User: The target is a DUF427 domain-containing protein from Gammaproteobacteria.

Target sequence: MSDTDRIAIHDAAGTSQVFWGEHQIAKTTAARVLAETGYPERLYIPMDAVATDMLVVSDTMTHCPYKGDATYYHVHIDGEQLDDAAWCYARPIDAVAAIAGHLAFDHHALTIERPD

Starting minibinder sequence: MRSLKSLEKLIEEGKKLISDEFEIYAEINGKYLEVIIEQKEPDEDGYISRVSAYLNLETKEIRSLPEVIYPLSDAYAASHIRLANKILREYLKQ

The two are predicted to dock like this:
């Protein structure tokens, strides 16, 4: 009963950006925002807007019954690495199909910018 | 052999870095030492969010396991996986 009420997805207004220091990892006007009841909002960025040469596939995988299976990535630049700093639901469940092939980022070293 | 007291201290320090709706604990299961971070209370569907990392005590390799997470917050899952791995890596240094 609660699955569709739990998660809402909408377009992010304006330009979204992700940086590690001076390195721009992502920039897009096509990001989406996932709002899950009881949790902070999460920005999802289309894969084609991400500098994928700065990512390395992680062995980490998770499963969420409300979203599906996530694959994880390290951010890796110039021999330095942020472990498990991004993830993607390539084949999410139908209720969250809008984030298919989008990456979310989370690490204290990243700056994630979303306009008001 | 490393002290379980030092692991308990690392766990207590880790608890300060996460929401109080989650707990951290460790279990030994055969050759594996597992650090678990899980939600204290089930959600409305009876599911509990849980992630873990384990250390193979024979090989000293550390891996995260896929877990059933109910509810999963994307903001918490990645940070909790990193924290569980960090606790195990710091434990190995001692």
């Amino acid at each position: 009963m609660s699955d569709t009420d739990r998660i809402a997805i909408h377009d992010a207004a304006g330009t979204s950006q992700v940086f590690w220091g001076e390195h721009q990892i992502a920039k897009t006007t096509a990001a989406r925002v996932l709002a899950e009841t009881g949790y902070p909002e999460r920005l999802y960025i289309p894969m084609d807007a991400v500098a994928t040469d700065m990512l390395v596939v992680s062995d980490t995988m998770t499963h969420c019954p409300y979203k599906g299976d996530a694959t994880y990535y390290h951010v890796h630049i110039d021999g330095e690495q942020l472990d498990d700093a991004a993830w993607c639901y390539a084949r999410p469940i139908d209720a969250v199909a809008a984030i298919a092939g989008h990456l979310a980022f989370d690490h204290h070293a990243l700056t994630i910018e979303r306009p008001d | 052999m490393r002290s379980l007291k030092s692991l308990e201290k690392l766990i207590e320090e880790g608890k300060k870095l996460i929401s109080d709706e989650f707990e951290i604990y460790a279990e030994i299961n055969g050759k594996y030492l597992e650090v678990i971070i899980e939600q204290k209370e089930p959600d409305e569907d009876g599911y509990i969010s849980r992630v873990s990392a384990y250390l193979n005590l024979e090989t000293k390799e550390i891996r995260s396991l896929p877990e059933v997470i109910y509810p999963l917050s994307d903001a918490y899952a990645a940070s909790h996986i990193r924290l569980a791995n960090k606790i195990l890596r710091e434990y190995l240094k001692q």

Reply: All structures and binding effects here are model predictions, so experiments might show something different.

User: The first trial changes binder serine 73 to asparagine, in a loop resting against target Tyr39. I only have budget for variants that improve binding. Does this qualify?

Reply: It doesn't; predicted binding is flat, so the start remains the working design. Asn73 still rests on target Tyr39, and binder Arg82 adds a hydrogen bond to the backbone of target Asp83. Either small polar side chain seems to fit.

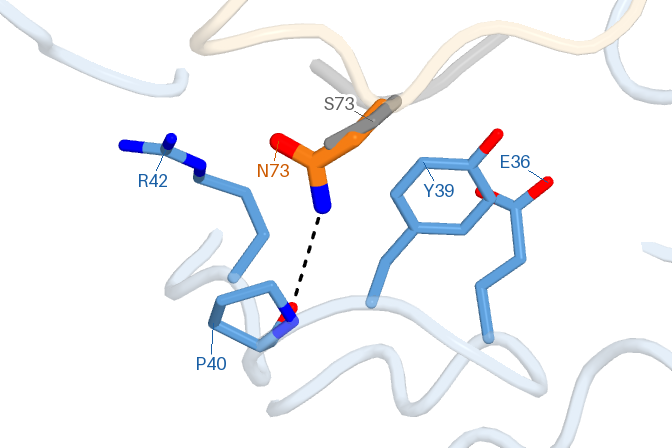
Binder serine 73 (gray) to asparagine (orange), with target Glu36, Tyr39, Pro40 and Arg42 (blue). Here and below, any dashes link polar atoms that lie close in one sampled model; the text follows the consensus of the predictions, so the two can differ.

User: Next come binder proline 71 to tyrosine and arginine 89 to histidine. Pro71, in a strand, has no stable target contact, and helical Arg89 grazes target Asp83. Is the pair harmful or helpful to the complex?

Reply: Neither; it is predicted to be roughly neutral and is not kept. Tyr71 forms a backbone hydrogen bond with target His63, binder Leu72 meets target Pro65, and His89 makes no lasting contact. The substitutions may each matter little, or may offset each other.

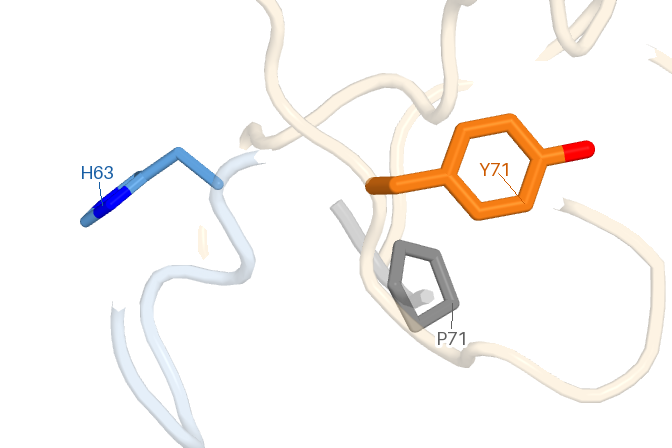
Binder proline 71 to tyrosine beside target His63, with the old binder overlaid on the new pose.

User: Binder Leu72, in a loop, brushes target Glu36, Cys64 and Lys67, while helical Ile81 sits against target Thr60 and Tyr72. In the model, do leucine 72 to glutamine and isoleucine 81 to threonine together tighten or loosen the complex?

Reply: They loosen the modelled complex greatly and are dropped. The binder can no longer be placed reliably. Losing hydrophobic surface is a plausible cause, but neither substitution can be singled out.

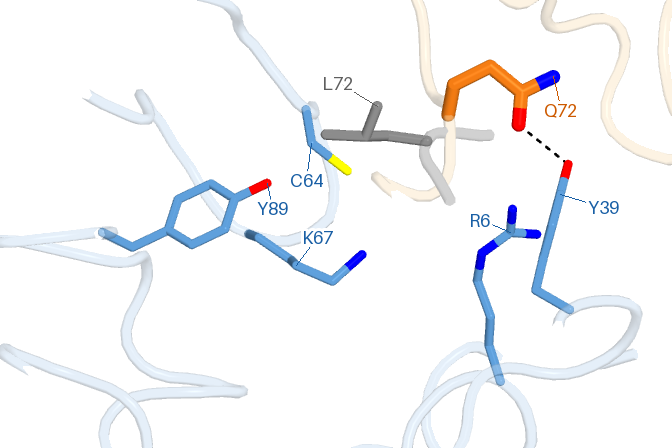
Binder leucine 72 to glutamine, with target Arg6, Tyr39, Cys64, Lys67 and Tyr89.

User: In the binder's loops, Val68 skims target His63, while Asp74 forms a salt bridge with target Lys67, hydrogen bonds to Tyr44 and Tyr89, and touches Trp87. True or false: valine 68 to tyrosine plus aspartate 74 to tryptophan binds less tightly than the working design.

Reply: True, it is predicted to bind far less tightly, and is rejected. No trustworthy pose emerges. Tryptophan probably cannot replace a small carboxylate among those polar partners, though Tyr68 could also contribute.

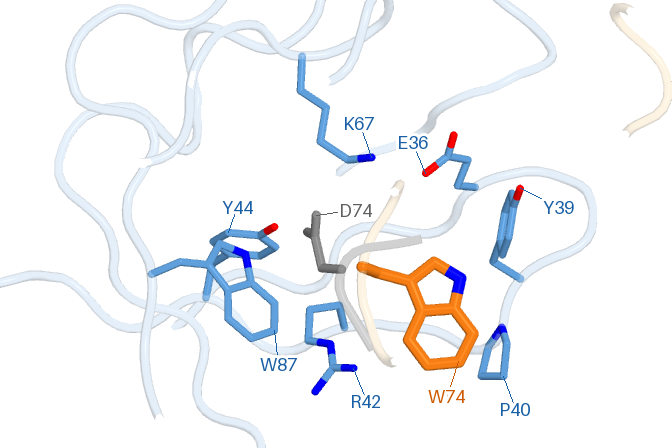
Binder aspartate 74 to tryptophan, with target residues including Arg42, Tyr44, Lys67 and Trp87.

User: Binder Ile69, in a strand, lies against target Thr62 and pairs backbone to backbone with target His63. Does isoleucine 69 to proline make this a better binder?

Reply: No, a worse one by prediction, so the working design stands. Pro69 holds neither contact. Proline lacks a backbone amide hydrogen and suits strands poorly, which likely disrupts the pairing.

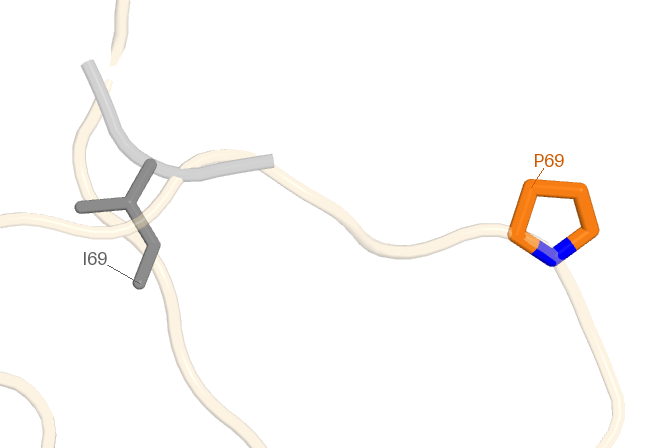
Binder isoleucine 69 to proline, with the old binder overlaid on the new pose and no target residue near enough to draw.

User: With binder isoleucine 81 to histidine alone, at the helix position facing target Thr60 and Tyr72, does the variant lose or gain affinity?

Reply: It loses a great deal of predicted affinity and is discarded. The model finds no dependable arrangement for the complex. This patch seems to prefer an aliphatic side chain to a polar ring, consistent with the earlier pair containing Thr81.

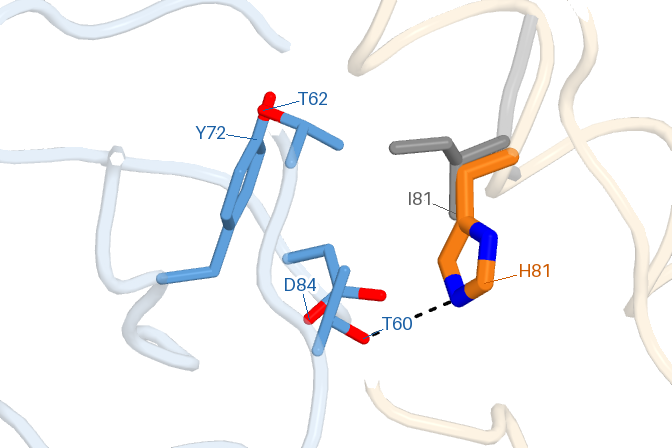
Binder isoleucine 81 to histidine, with target Thr60, Thr62, Tyr72 and Asp84.

User: Binder proline 71 to valine replaces a strand residue with no lasting target contact. Does it qualify for my budget?

Reply: It qualifies; predicted binding goes up, and this becomes the working design. Val71 nestles against target Thr62 and Cys64 and pairs with the backbone of His63. Binder Val68 also reaches target Thr62, and binder Ile69 pairs with target Met61. Tyrosine made the same His63 bond in a variant with no net gain, so the fit of valine's compact, strand-favoring side chain probably matters.

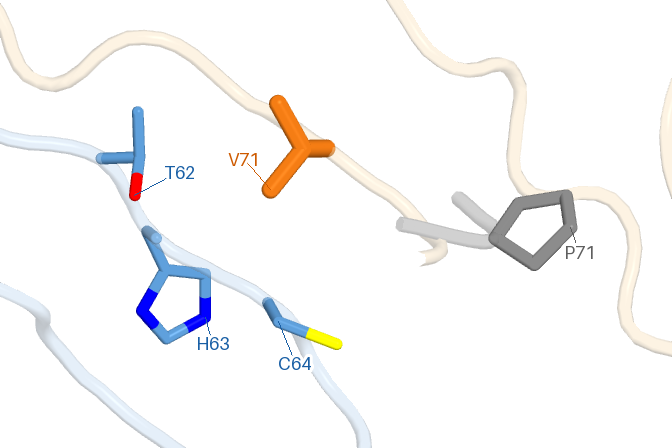
Binder proline 71 to valine, with target Thr62, His63 and Cys64 and the old binder overlaid on the new pose.

User: Binder Asp43, in a loop, hydrogen bonds to target Tyr66. Is aspartate 43 to tyrosine harmful or helpful?

Reply: Harmful, in the prediction, so aspartate stays. Tyr43 bonds to target Arg6 instead, and binder Asp74 loses a backbone hydrogen bond to target Arg42. The new bond apparently does not repay those losses.

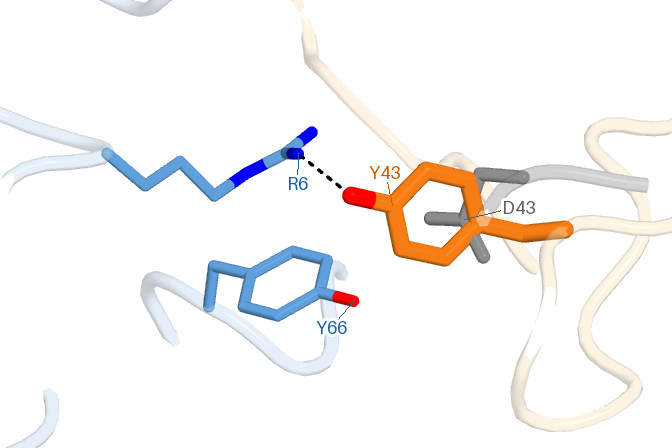
Binder aspartate 43 to tyrosine, with target Arg6 and Tyr66.

User: Binder Tyr47, also in a loop, leans on target Pro65 and Tyr66. Does tyrosine 47 to asparagine tighten or loosen the modelled complex?

Reply: It loosens the modelled complex and is set aside. Asn47 still touches target Pro65 but trades packing against Tyr66 for a hydrogen bond. Binder Leu72 gains a backbone bond to target Arg6, while binder Val68 leaves target Thr62. The ring's broad surface seems worth more than the polar link.

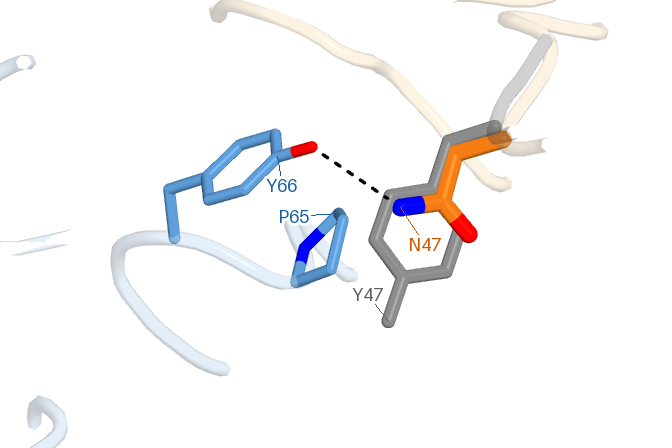
Binder tyrosine 47 to asparagine, with target Pro65 and Tyr66.

User: True or false: changing that same binder tyrosine 47 to isoleucine gives looser binding than the working design.

Reply: True, computed binding is weaker, and tyrosine stays. Ile47 reaches target Pro65 but not Tyr66. Binder Val68 loses its packing, and binder Asp74 loses its backbone bond to target Arg42 while gaining a salt bridge with target Lys67. With both a polar and an aliphatic replacement falling short, aromatic contact with target Tyr66 is likely what counts.

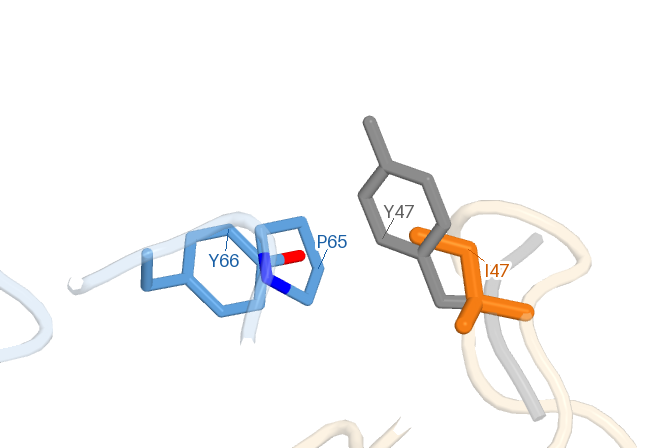
Binder tyrosine 47 to isoleucine, with target Pro65 and Tyr66.

User: This trial combines binder isoleucine 69 to asparagine with asparagine 85 to lysine. Ile69 pairs with the backbones of target Met61 and His63 and touches Thr62; helical Asn85 has no regular target partner. Does the combination make a better binder?

Reply: Yes, it is predicted to, and both enter the working design. Asn69 keeps the contacts with target Thr62 and His63 and hydrogen bonds to the Met61 backbone. Lys85 forms salt bridges with target Asp59 and Asp84 and bonds to Thr60. Binder Pro66, Tyr70 and Leu72 gain contacts, while Val68 and Asp74 lose some. A positive charge between acidic residues is an appealing explanation, but this trial cannot divide the credit.

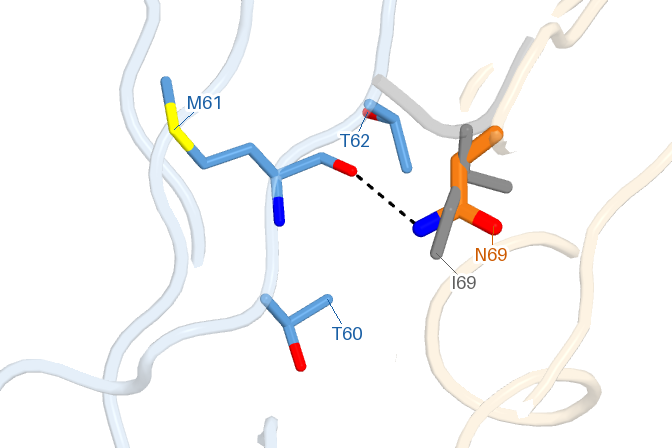
Binder isoleucine 69 to asparagine, with target Thr60, Met61 and Thr62.

User: Binder loop residue Asp45 hydrogen bonds to target Tyr66. Helical Arg82 lies along target Asp83 and His107 and bonds to the backbones of Asp84 and Asp106. Does aspartate 45 to phenylalanine with arginine 82 to asparagine lose or gain affinity?

Reply: It loses predicted affinity and is not carried forward. Phe45 rests against target Tyr66 without the hydrogen bond, and Asn82 bonds only to the backbone of target Asp83. Asparagine is probably too short to span arginine's partners, though either substitution could be responsible.

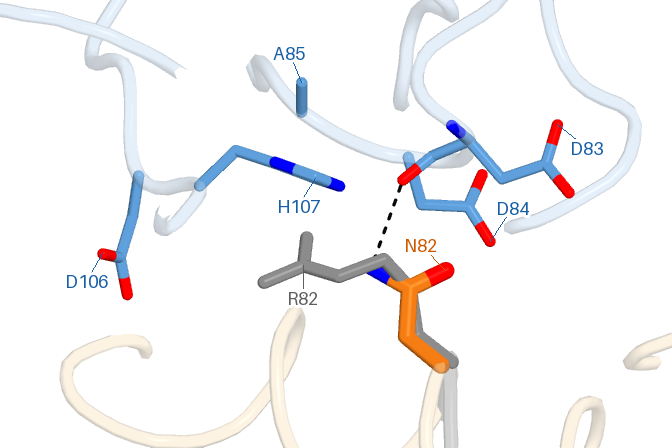
Binder arginine 82 to asparagine, with target Asp83, Asp84, Ala85, Asp106 and His107.

User: Binder Ser73 now bonds to target Glu36 and touches Tyr39, while helical Ala78 sits on target Trp87. Does serine 73 to arginine with alanine 78 to leucine qualify for my budget?

Reply: It doesn't; predicted binding falls steeply, and neither is kept. Arg73 contacts target Tyr39 but presses against the likewise positive target Arg6. Leu78 touches target Tyr72, Asp84, Ala85, Trp87 and Asp106, while binder Asp74, Ala75 and Arg82 lose contacts. Charge repulsion, crowding or both may outweigh the added surface.

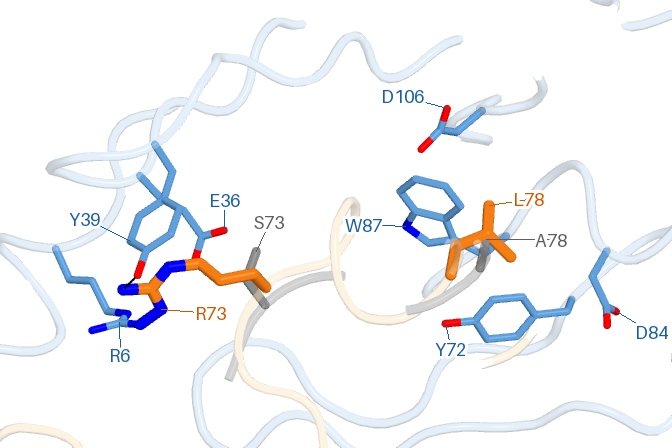
Binder serine 73 to arginine and alanine 78 to leucine, with target residues including Arg6, Tyr39, Tyr72 and Trp87.

User: Binder Ala77, at the start of the helix, lightly brushes target Thr62 and Tyr72. Is alanine 77 to proline harmful or helpful?

Reply: Helpful, the model predicts, so it joins the working design. Pro77 only grazes target Tyr72. Binder Leu72 gains contact with target Pro65, and binder Ser73 loses its bond to target Glu36. Binder Asp74 exchanges hydrogen bonds to target Trp87 and Tyr89 for backbone bonds to Glu36 and Arg42. These contacts do not clearly explain the gain; proline may steady the helix's first turn and the preceding loop.

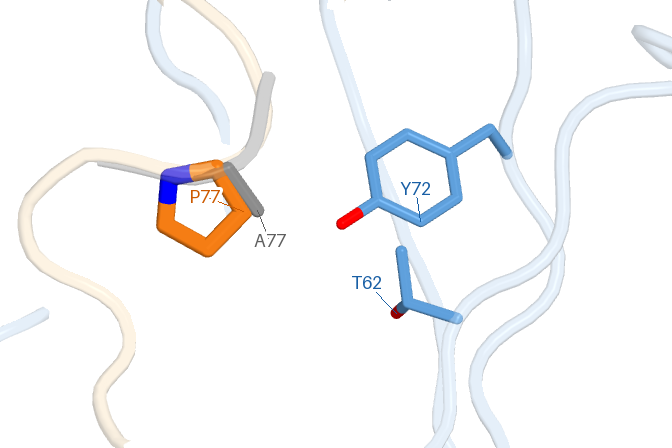
Binder alanine 77 to proline, with target Thr62 and Tyr72.

User: Binder Lys85 hydrogen bonds to target Thr60 and forms a salt bridge with target Asp84. In the model, does lysine 85 to threonine tighten or loosen the complex?

Reply: It loosens the modelled complex sharply, so lysine stays. Thr85 finds no stable partner, the binder shifts, and its Arg63, Ser64 and Pro66 lose target Asp59, Thr60 and Met61, respectively. Lysine's reach and charge appear to anchor this side of the interface.

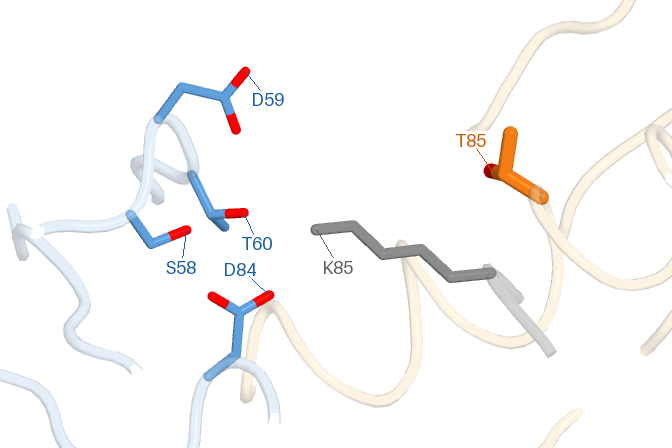
Binder lysine 85 to threonine, with target Ser58, Asp59, Thr60 and Asp84.

User: Binder Arg63, in a strand, forms a salt bridge with target Asp59. True or false: the arginine 63 to histidine variant binds less tightly than the working design.

Reply: False; predicted binding is roughly equal, and arginine is retained. The histidine hydrogen bonds to target Asp59, suggesting that a polar contact suffices here.

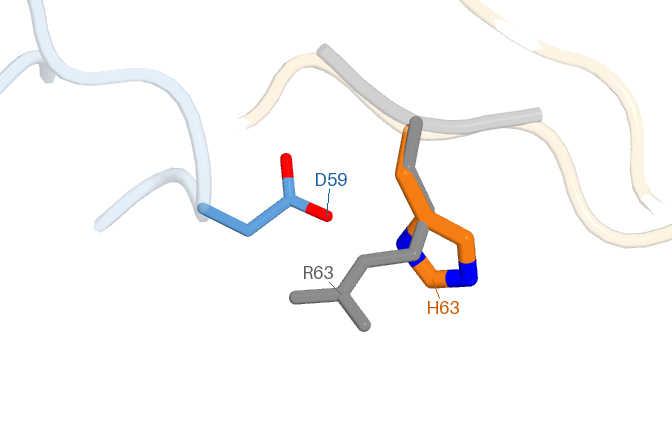
Binder arginine 63 to histidine, with target Asp59.

User: Which design is best overall?

Reply: The one carrying proline 71 to valine, isoleucine 69 to asparagine, asparagine 85 to lysine and alanine 77 to proline. It is predicted to bind far better than the start, with a confidently modelled interface.

Final sequence: MRSLKSLEKLIEEGKKLISDEFEIYAEINGKYLEVIIEQKEPDEDGYISRVSAYLNLETKEIRSLPEVNYVLSDAYPASHIRLAKKILREYLKQ

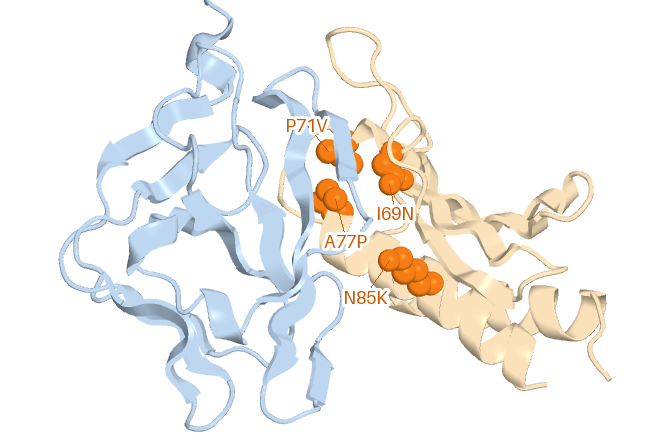
The whole final complex, with the target pale blue, the binder pale orange and side chains that differ from the start as orange spheres.

User: What does this target want from a binder?

Reply: The predictions favor a binder strand that pairs with target Met61 to His63, with valine at 71 and no proline at 69 or 71. Proline is welcome at 77, where the helix begins. Along that helix, they favor aliphatic Ile81 against target Thr60 and long, positive Lys85 beside target Asp84. Around target Tyr66, they favor an aromatic ring at binder 47 and a hydrogen-bonding aspartate at 43.

Paired substitutions suggest, less certainly, keeping binder Asp74 by target Lys67 and binder Arg82 by target Asp106, along with the binder's Asp45 and hydrophobic Leu72. They also caution against bulk at 78 and positive charge at 73, near target Arg6. Modest polar swaps at binder 63 and 73 are predicted to change little.